Target, a DUF370 domain-containing protein from Eubacteriales: MFVYLGNDTTVKKDDVIGIFDIEECSVSRITADFLNASQKQGRVVSVSDDMPKAFVVCTDKTYITNVSNSTINKRCADKYS

Starting design, a 78-residue minibinder: MEIELSETEIKLLIMILLENAENALKKIKKKKKYDKKDYKKLKKKLKKIAKALKNGKDLSKTLKKAFNAHWKIKKMLN

Co-folded model of the target and the binder:
Amino acid sequence: MFVYLGNDTTVKKDDVIGIFDIEECSVSRITADFLNASQKQGRVVSVSDDMPKAFVVCTDKTYITNVSNSTINKRCADKYS
Amino acid sequence: MEIELSETEIKLLIMILLENAENALKKIKKKKKYDKKDYKKLKKKLKKIAKALKNGKDLSKTLKKAFNAHWKIKKMLN
């Protein structure tokens, strides 16, 4: 099962660890440190050039997307969570 | 499930979940009607998760606990 992250990008639902709201998290140094650590490991994928709304942490990569946290959560629940 | 994230990434992710959960609890506390018993229980659970993170053992288990606690708290906001 796949979850659509926008801009023709999909990930396996089973690979998703967490879905995070960037507006809620963006003022946190911890979030910046996480994204920096992931970038250094080559794990960050920018899905869109638009203003980011969410980052989705998967088992192997972190996706930064302009699709909101609530929308992605609804898409994950389309199969009944 | 094989998580390919580094130990540093896992620790930071647990910290993000804890911070988001505490912020969500603050929003719940601002509501006129909330279950104070559940609020205190979940807040105590976040403290236990933070102590487990400091211990550094079994980070995958701690991550799962952090995710579940965060999910429960966000559901309580609805």
């Amino acid at each position: 099962m796949f979850v659509y992250l926008g801009n023709d990008t999909t990930v396996k639902k089973d690979d998703v660890i967490g879905i995070f709201d960037i507006e809620e998290c963006s003022v946190s140094r911890i979030t910046a440190d996480f994204l920096n650590a992931s970038q250094k490991q080559g794990r960050v994928v920018s899905v869109s050039d638009d203003m980011p709304k969410a980052f989705v942490v998967c088992t192997d990569k972190t996706y930064i997307t302009n699709v909101s946290n609530s929308t992605i959560n609804k898409r994950c629940a389309d199969k009944y969570s | 499930m094989e998580i390919e994230l580094s130990e540093t990434e896992i620790k930071l992710l647990i910290m993000i979940l804890l911070e988001n959960a505490e912020n969500a609890l603050k929003k719940i506390k601002k509501k006129k009607k909330y279950d104070k018993k559940d609020y205190k229980k979940l807040k105590k659970k976040l403290k236990k998760i933070a102590k487990a993170l400091k211990n550094g053992k079994d980070l995958s288990k701690t991550l799962k606990k952090a995710f579940n606690a965060h999910w429960k708290i966000k559901k309580m906001l609805n």

The site combines a strand surface, with target Ile17, Gly18, Phe20 and Val57, and a helix carrying target Ile30, Phe34 and Ser38. Target loops add Ser28, Arg43, Thr59 and Asp60. The binder lays helix 1 across both phenylalanines, rests helix 3 on the strand surface and runs its N-terminal loop beside target Thr59.

All structures and binding outcomes here are computed predictions, untested by experiment. Each variant makes one substitution in the parent sequence, the best binder so far.

Asparagine 23 to arginine, in helix 1, gives a predicted gain. The asparagine has no stable partner, while arginine just reaches target Glu24 and Val27, and binder Glu9 adds packing against target Ser38. A positive charge near the target's glutamate may help, though such light contact leaves the reason uncertain. Arg23 joins the parent sequence.

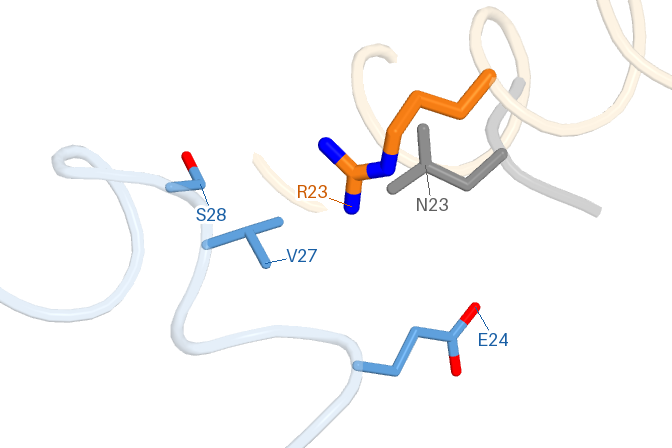
Binder asparagine 23 (gray) to arginine (orange), with target Glu24, Val27 and Ser28 in blue. Throughout, dashed lines are the polar contacts of just the one model drawn; some don't hold up in repeat predictions, and the text doesn't count them.

Glutamate 9 to phenylalanine, also in helix 1, causes a large predicted loss. The glutamate lies against target Phe34 and Ala37, hydrogen-bonds to target Ser38 and forms a salt bridge with target Arg43. A phenyl ring can make neither polar bond, a plausible cause, but the variant cannot be placed reliably on the target.

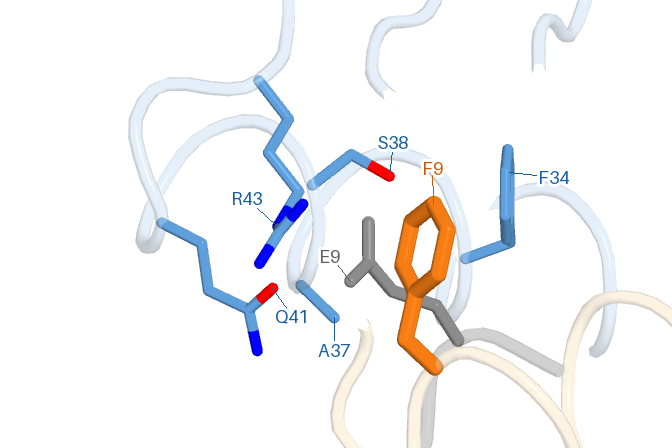
Glutamate 9 to phenylalanine, with target Phe34, Ser38 and Arg43.

With leucine 5 to valine, in the N-terminal loop, predicted affinity is much lower. Leucine only brushes target Ile17, Arg43 and Val57 through Thr59. Valine settles against that arginine, while binder Glu9 loses packing with target Phe34 and Ser38. The shorter, beta-branched side chain may disturb the glutamate's surroundings.

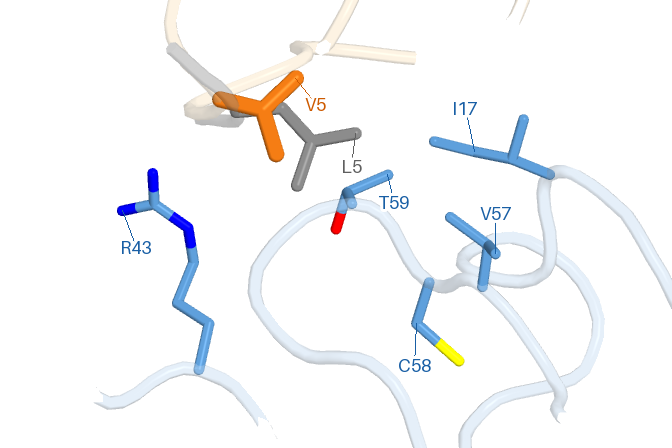
Leucine 5 to valine, with target Ile17, Arg43 and Thr59.

Glutamate 2 to leucine leaves predicted binding unchanged. Either side chain at this loop position merely grazes target Thr59. A salt bridge appears between binder Arg23 and target Glu24 without evident benefit, and the parent sequence keeps Glu2.

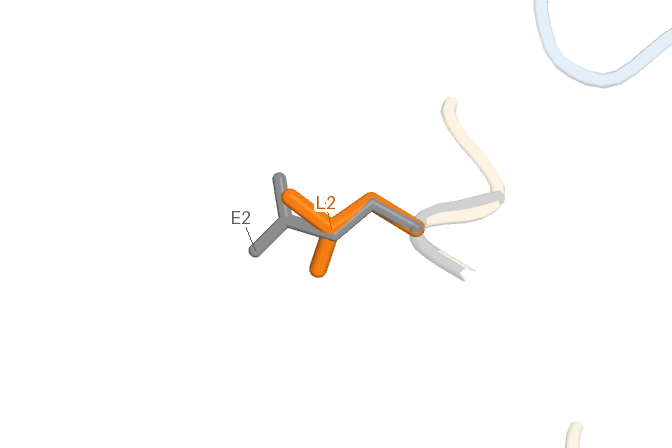
Glutamate 2 to leucine, with no target residue close enough to draw.

Glutamate 19 to leucine, in helix 1, reduces predicted binding. A hydrogen bond to target Ser28 gives way to glancing contact with that serine and target Ile30, and binder Ile3, Ile16 and Phe67 also lose packing. This edge of the site appears to prefer a polar partner.

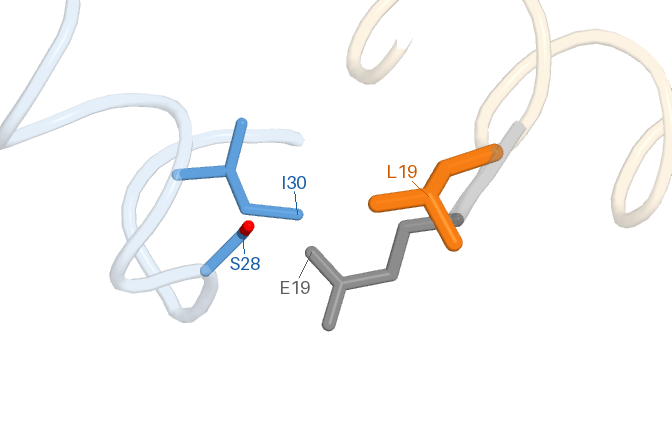
Glutamate 19 to leucine, beside target Ser28 and Ile30.

Leucine 17 to glutamate is predicted to be tolerated, but is not adopted. Both residues reach from helix 1 to target Phe20. Glutamate's methylene groups may supply enough nonpolar surface to stand in for leucine.

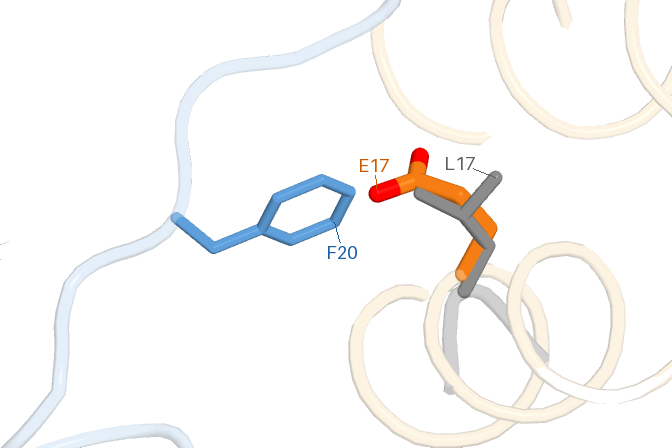
Leucine 17 to glutamate, beside target Phe20.

Glutamate 9 to serine is predicted to be severely damaging. Serine still touches target Phe34 but lacks the bonds to target Ser38 and Arg43, probably because it is short and uncharged. Binder Glu4 also loses its backbone hydrogen bond to target Thr59.

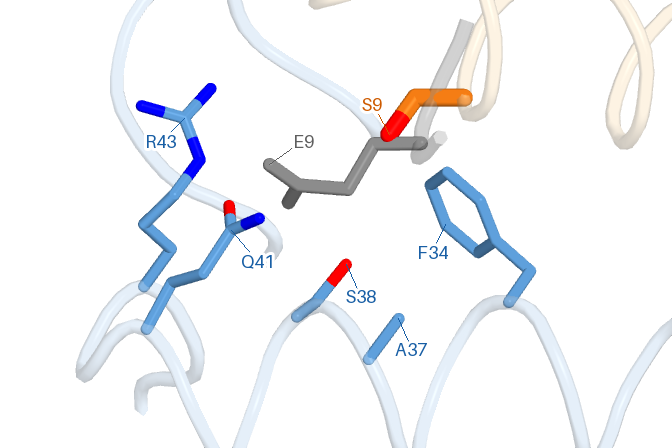
Glutamate 9 to serine, with target Phe34, Ser38 and Arg43.

For leucine 13 to alanine, in helix 1, predicted affinity is about the same. Leucine contacts target Phe20, Phe34 and Val57, of which alanine keeps only Phe34. New packing of binder Leu5 against target Thr59 and Asp60 may compensate. Leu13 stays, although it seems less essential than its contacts suggest.

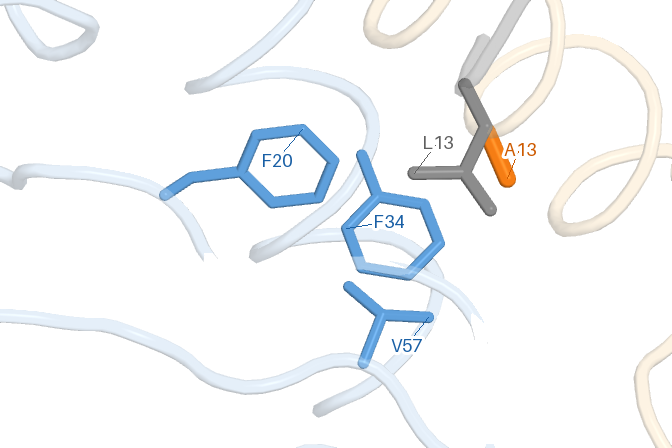
Leucine 13 to alanine, with target Phe20, Phe34 and Val57.

Glutamate 9 to methionine brings a predicted loss. Methionine preserves packing against target Phe34, Ala37 and Ser38, but the hydrogen bond and salt bridge disappear and the binder shifts. The loss is milder than with serine or phenylalanine, suggesting that a long, flexible chain does part of the job and the carboxylate does the rest.

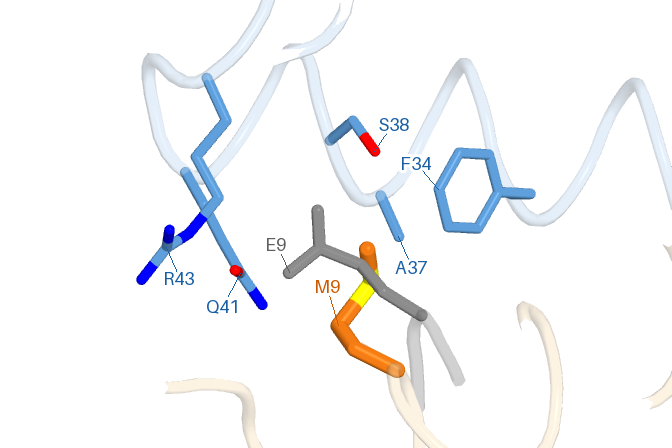
Glutamate 9 to methionine, with target Phe34, Ala37, Ser38 and Gln41.

Methionine 15 to phenylalanine lowers predicted affinity. Both side chains extend from helix 1 onto target Ile30, so the contacts do not explain the difference.

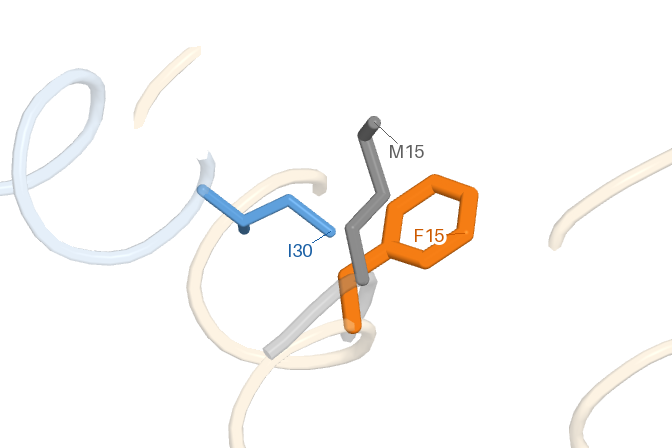
Methionine 15 to phenylalanine, beside target Ile30.

Lysine 65 to tyrosine, in helix 3, is predicted to be neutral. Neither residue engages the target consistently, and the parent sequence retains lysine.

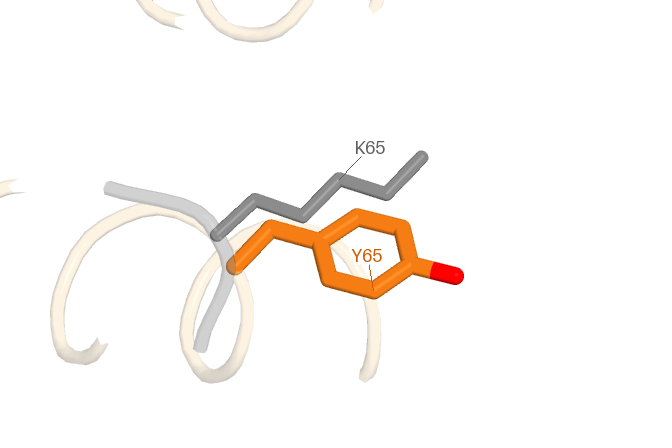
Lysine 65 to tyrosine, with no target residue near enough to show.

Leucine 5 to aspartate is predicted to be damaging. Aspartate hydrogen-bonds to target Gln41, but the binder moves, its Ile3 leaves target Ile17, and its Glu4 loses a backbone hydrogen bond to target Arg43. The new polar contact seems to come at the expense of the loop's original placement.

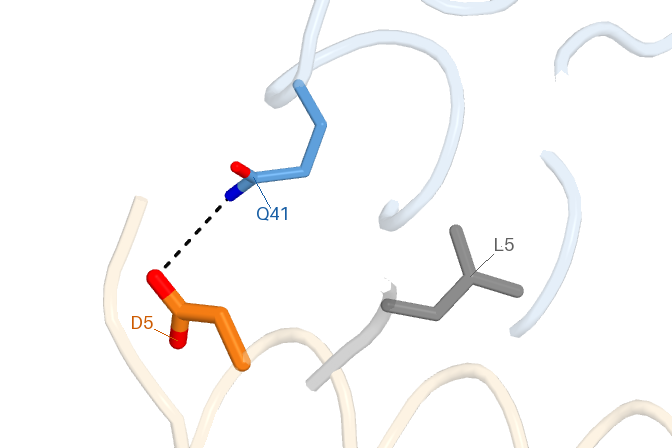
Leucine 5 to aspartate near target Gln41, with the old binder laid onto the new pose.

Phenylalanine 67 to serine, in helix 3, yields a large predicted gain. The ring lies over target Ile17, Gly18 and Phe20, whereas serine stays against Ile17 and hydrogen-bonds to its backbone. Binder Leu5, Leu13 and Asn20 gain packing with target Thr59, Ile17 and Phe20 respectively, although binder Ile3 loses its contact. A small hydroxyl side chain probably satisfies the strand backbone while letting the rest of the binder settle. Ser67 joins Arg23 in the parent sequence.

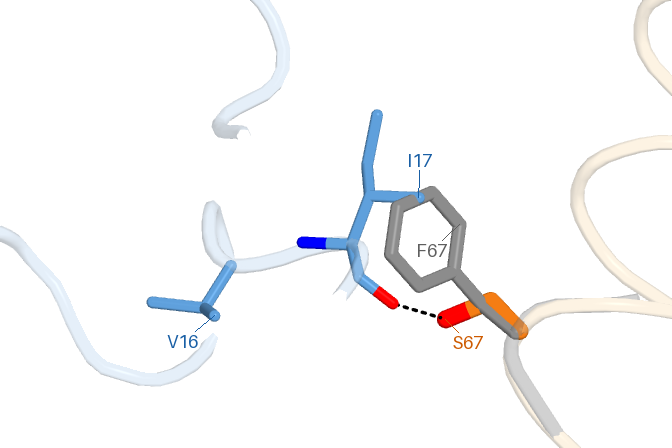
Phenylalanine 67 to serine near target Val16 and Ile17, with the old binder laid onto the new pose.

With tryptophan 71 to phenylalanine, one turn further along helix 3, predicted binding is unchanged. The smaller ring keeps target Val16, Ile17 and Ile19, and trades target Gly18 and Tyr80 for Lys79. Either aromatic appears to cover this nonpolar patch adequately, and binder Trp71 remains.

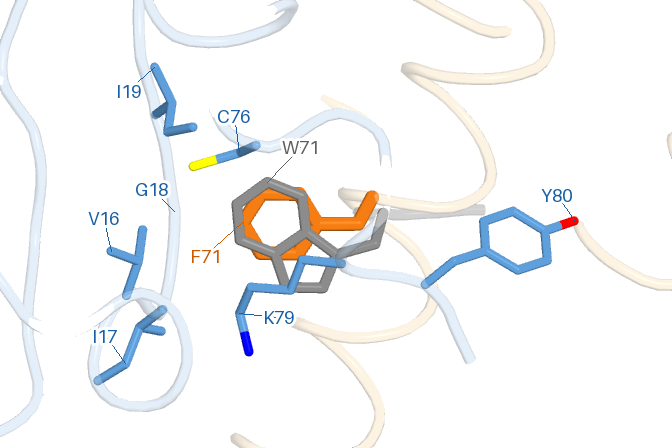
Tryptophan 71 to phenylalanine, with target Val16, Ile17, Ile19, Lys79 and Tyr80.

Glutamate 4 to asparagine is predicted to be tolerated and is not carried forward. Both loop residues make backbone hydrogen bonds with target Arg43 and Thr59 and rest against target Asp60. Reliance on the main chain would explain why the charge is dispensable.

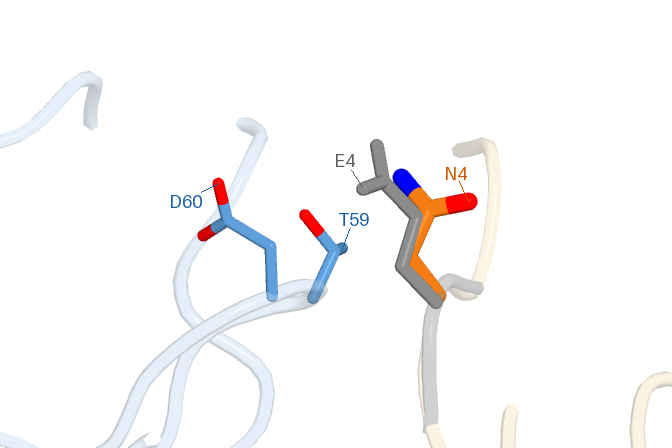
Glutamate 4 to asparagine, beside target Thr59 and Asp60.

Isoleucine 16 to proline sharply reduces predicted binding. Isoleucine sits among target Phe20, Ile30, Thr31 and Phe34, and no dependable bound arrangement emerges with proline. Lacking a backbone amide hydrogen, proline likely distorts helix 1 as well as removing that packing, and this variant cannot separate the two effects.

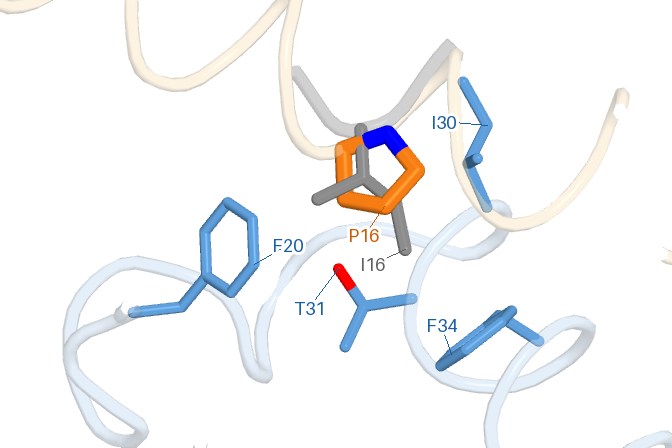
Isoleucine 16 to proline, laid onto the earlier design's pose, with target Phe20, Ile30, Thr31 and Phe34.

Leucine 5 to tryptophan produces a predicted loss. In this parent sequence leucine rests on target Thr59 and Asp60. Tryptophan spreads further, reaching target Phe34, Ser38 and Arg43 and hydrogen-bonding to the target backbone at Cys58 and Thr59. Binder Glu9, however, loses its hydrogen bond to target Ser38 and its packing with both that serine and target Arg43. The indole seems to displace interactions worth more than those it adds.

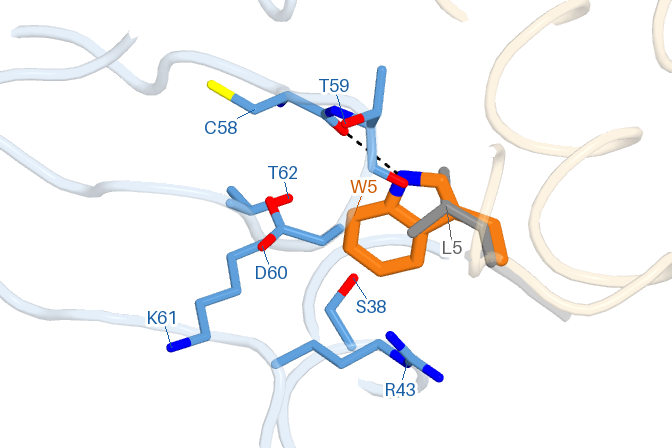
Leucine 5 to tryptophan, with target Ser38, Arg43, Cys58 and Thr59.

The best design combines asparagine 23 to arginine with phenylalanine 67 to serine: MEIELSETEIKLLIMILLENAERALKKIKKKKKYDKKDYKKLKKKLKKIAKALKNGKDLSKTLKKASNAHWKIKKMLN

Its predicted binding is greatly improved over the start, and its interface is modelled with confidence. Alongside Ser67, binder His70 and Lys74 hydrogen-bond to the backbone of target Ile19, while binder Lys27 forms a salt bridge with target Glu24.

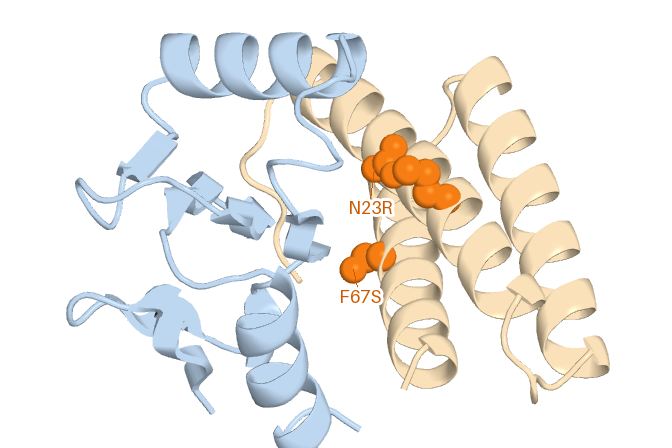
The final complex, with the target pale blue, the binder pale orange and its substituted side chains, Arg23 and Ser67, as orange spheres.

The predictions favor a binder with glutamate at position 9 to meet target Ser38 and Arg43, isoleucine at 16 between the target's phenylalanines, and a hydrogen-bonding residue at 19 facing target Ser28. They prefer arginine to asparagine at 23, and methionine to phenylalanine at 15. On helix 3 they favor a small polar residue at 67 that can bond to the strand backbone, with either tryptophan or phenylalanine at 71. In the loop, they favor preserving the backbone bonds at 4 and keeping leucine at 5 over valine, aspartate or tryptophan. Binder positions 2, 4, 13, 17 and 65 each accept the one alternative tried. The changes to avoid, on these predictions, are proline within helix 1 and anything that removes or crowds binder Glu9, even when it adds contacts of its own.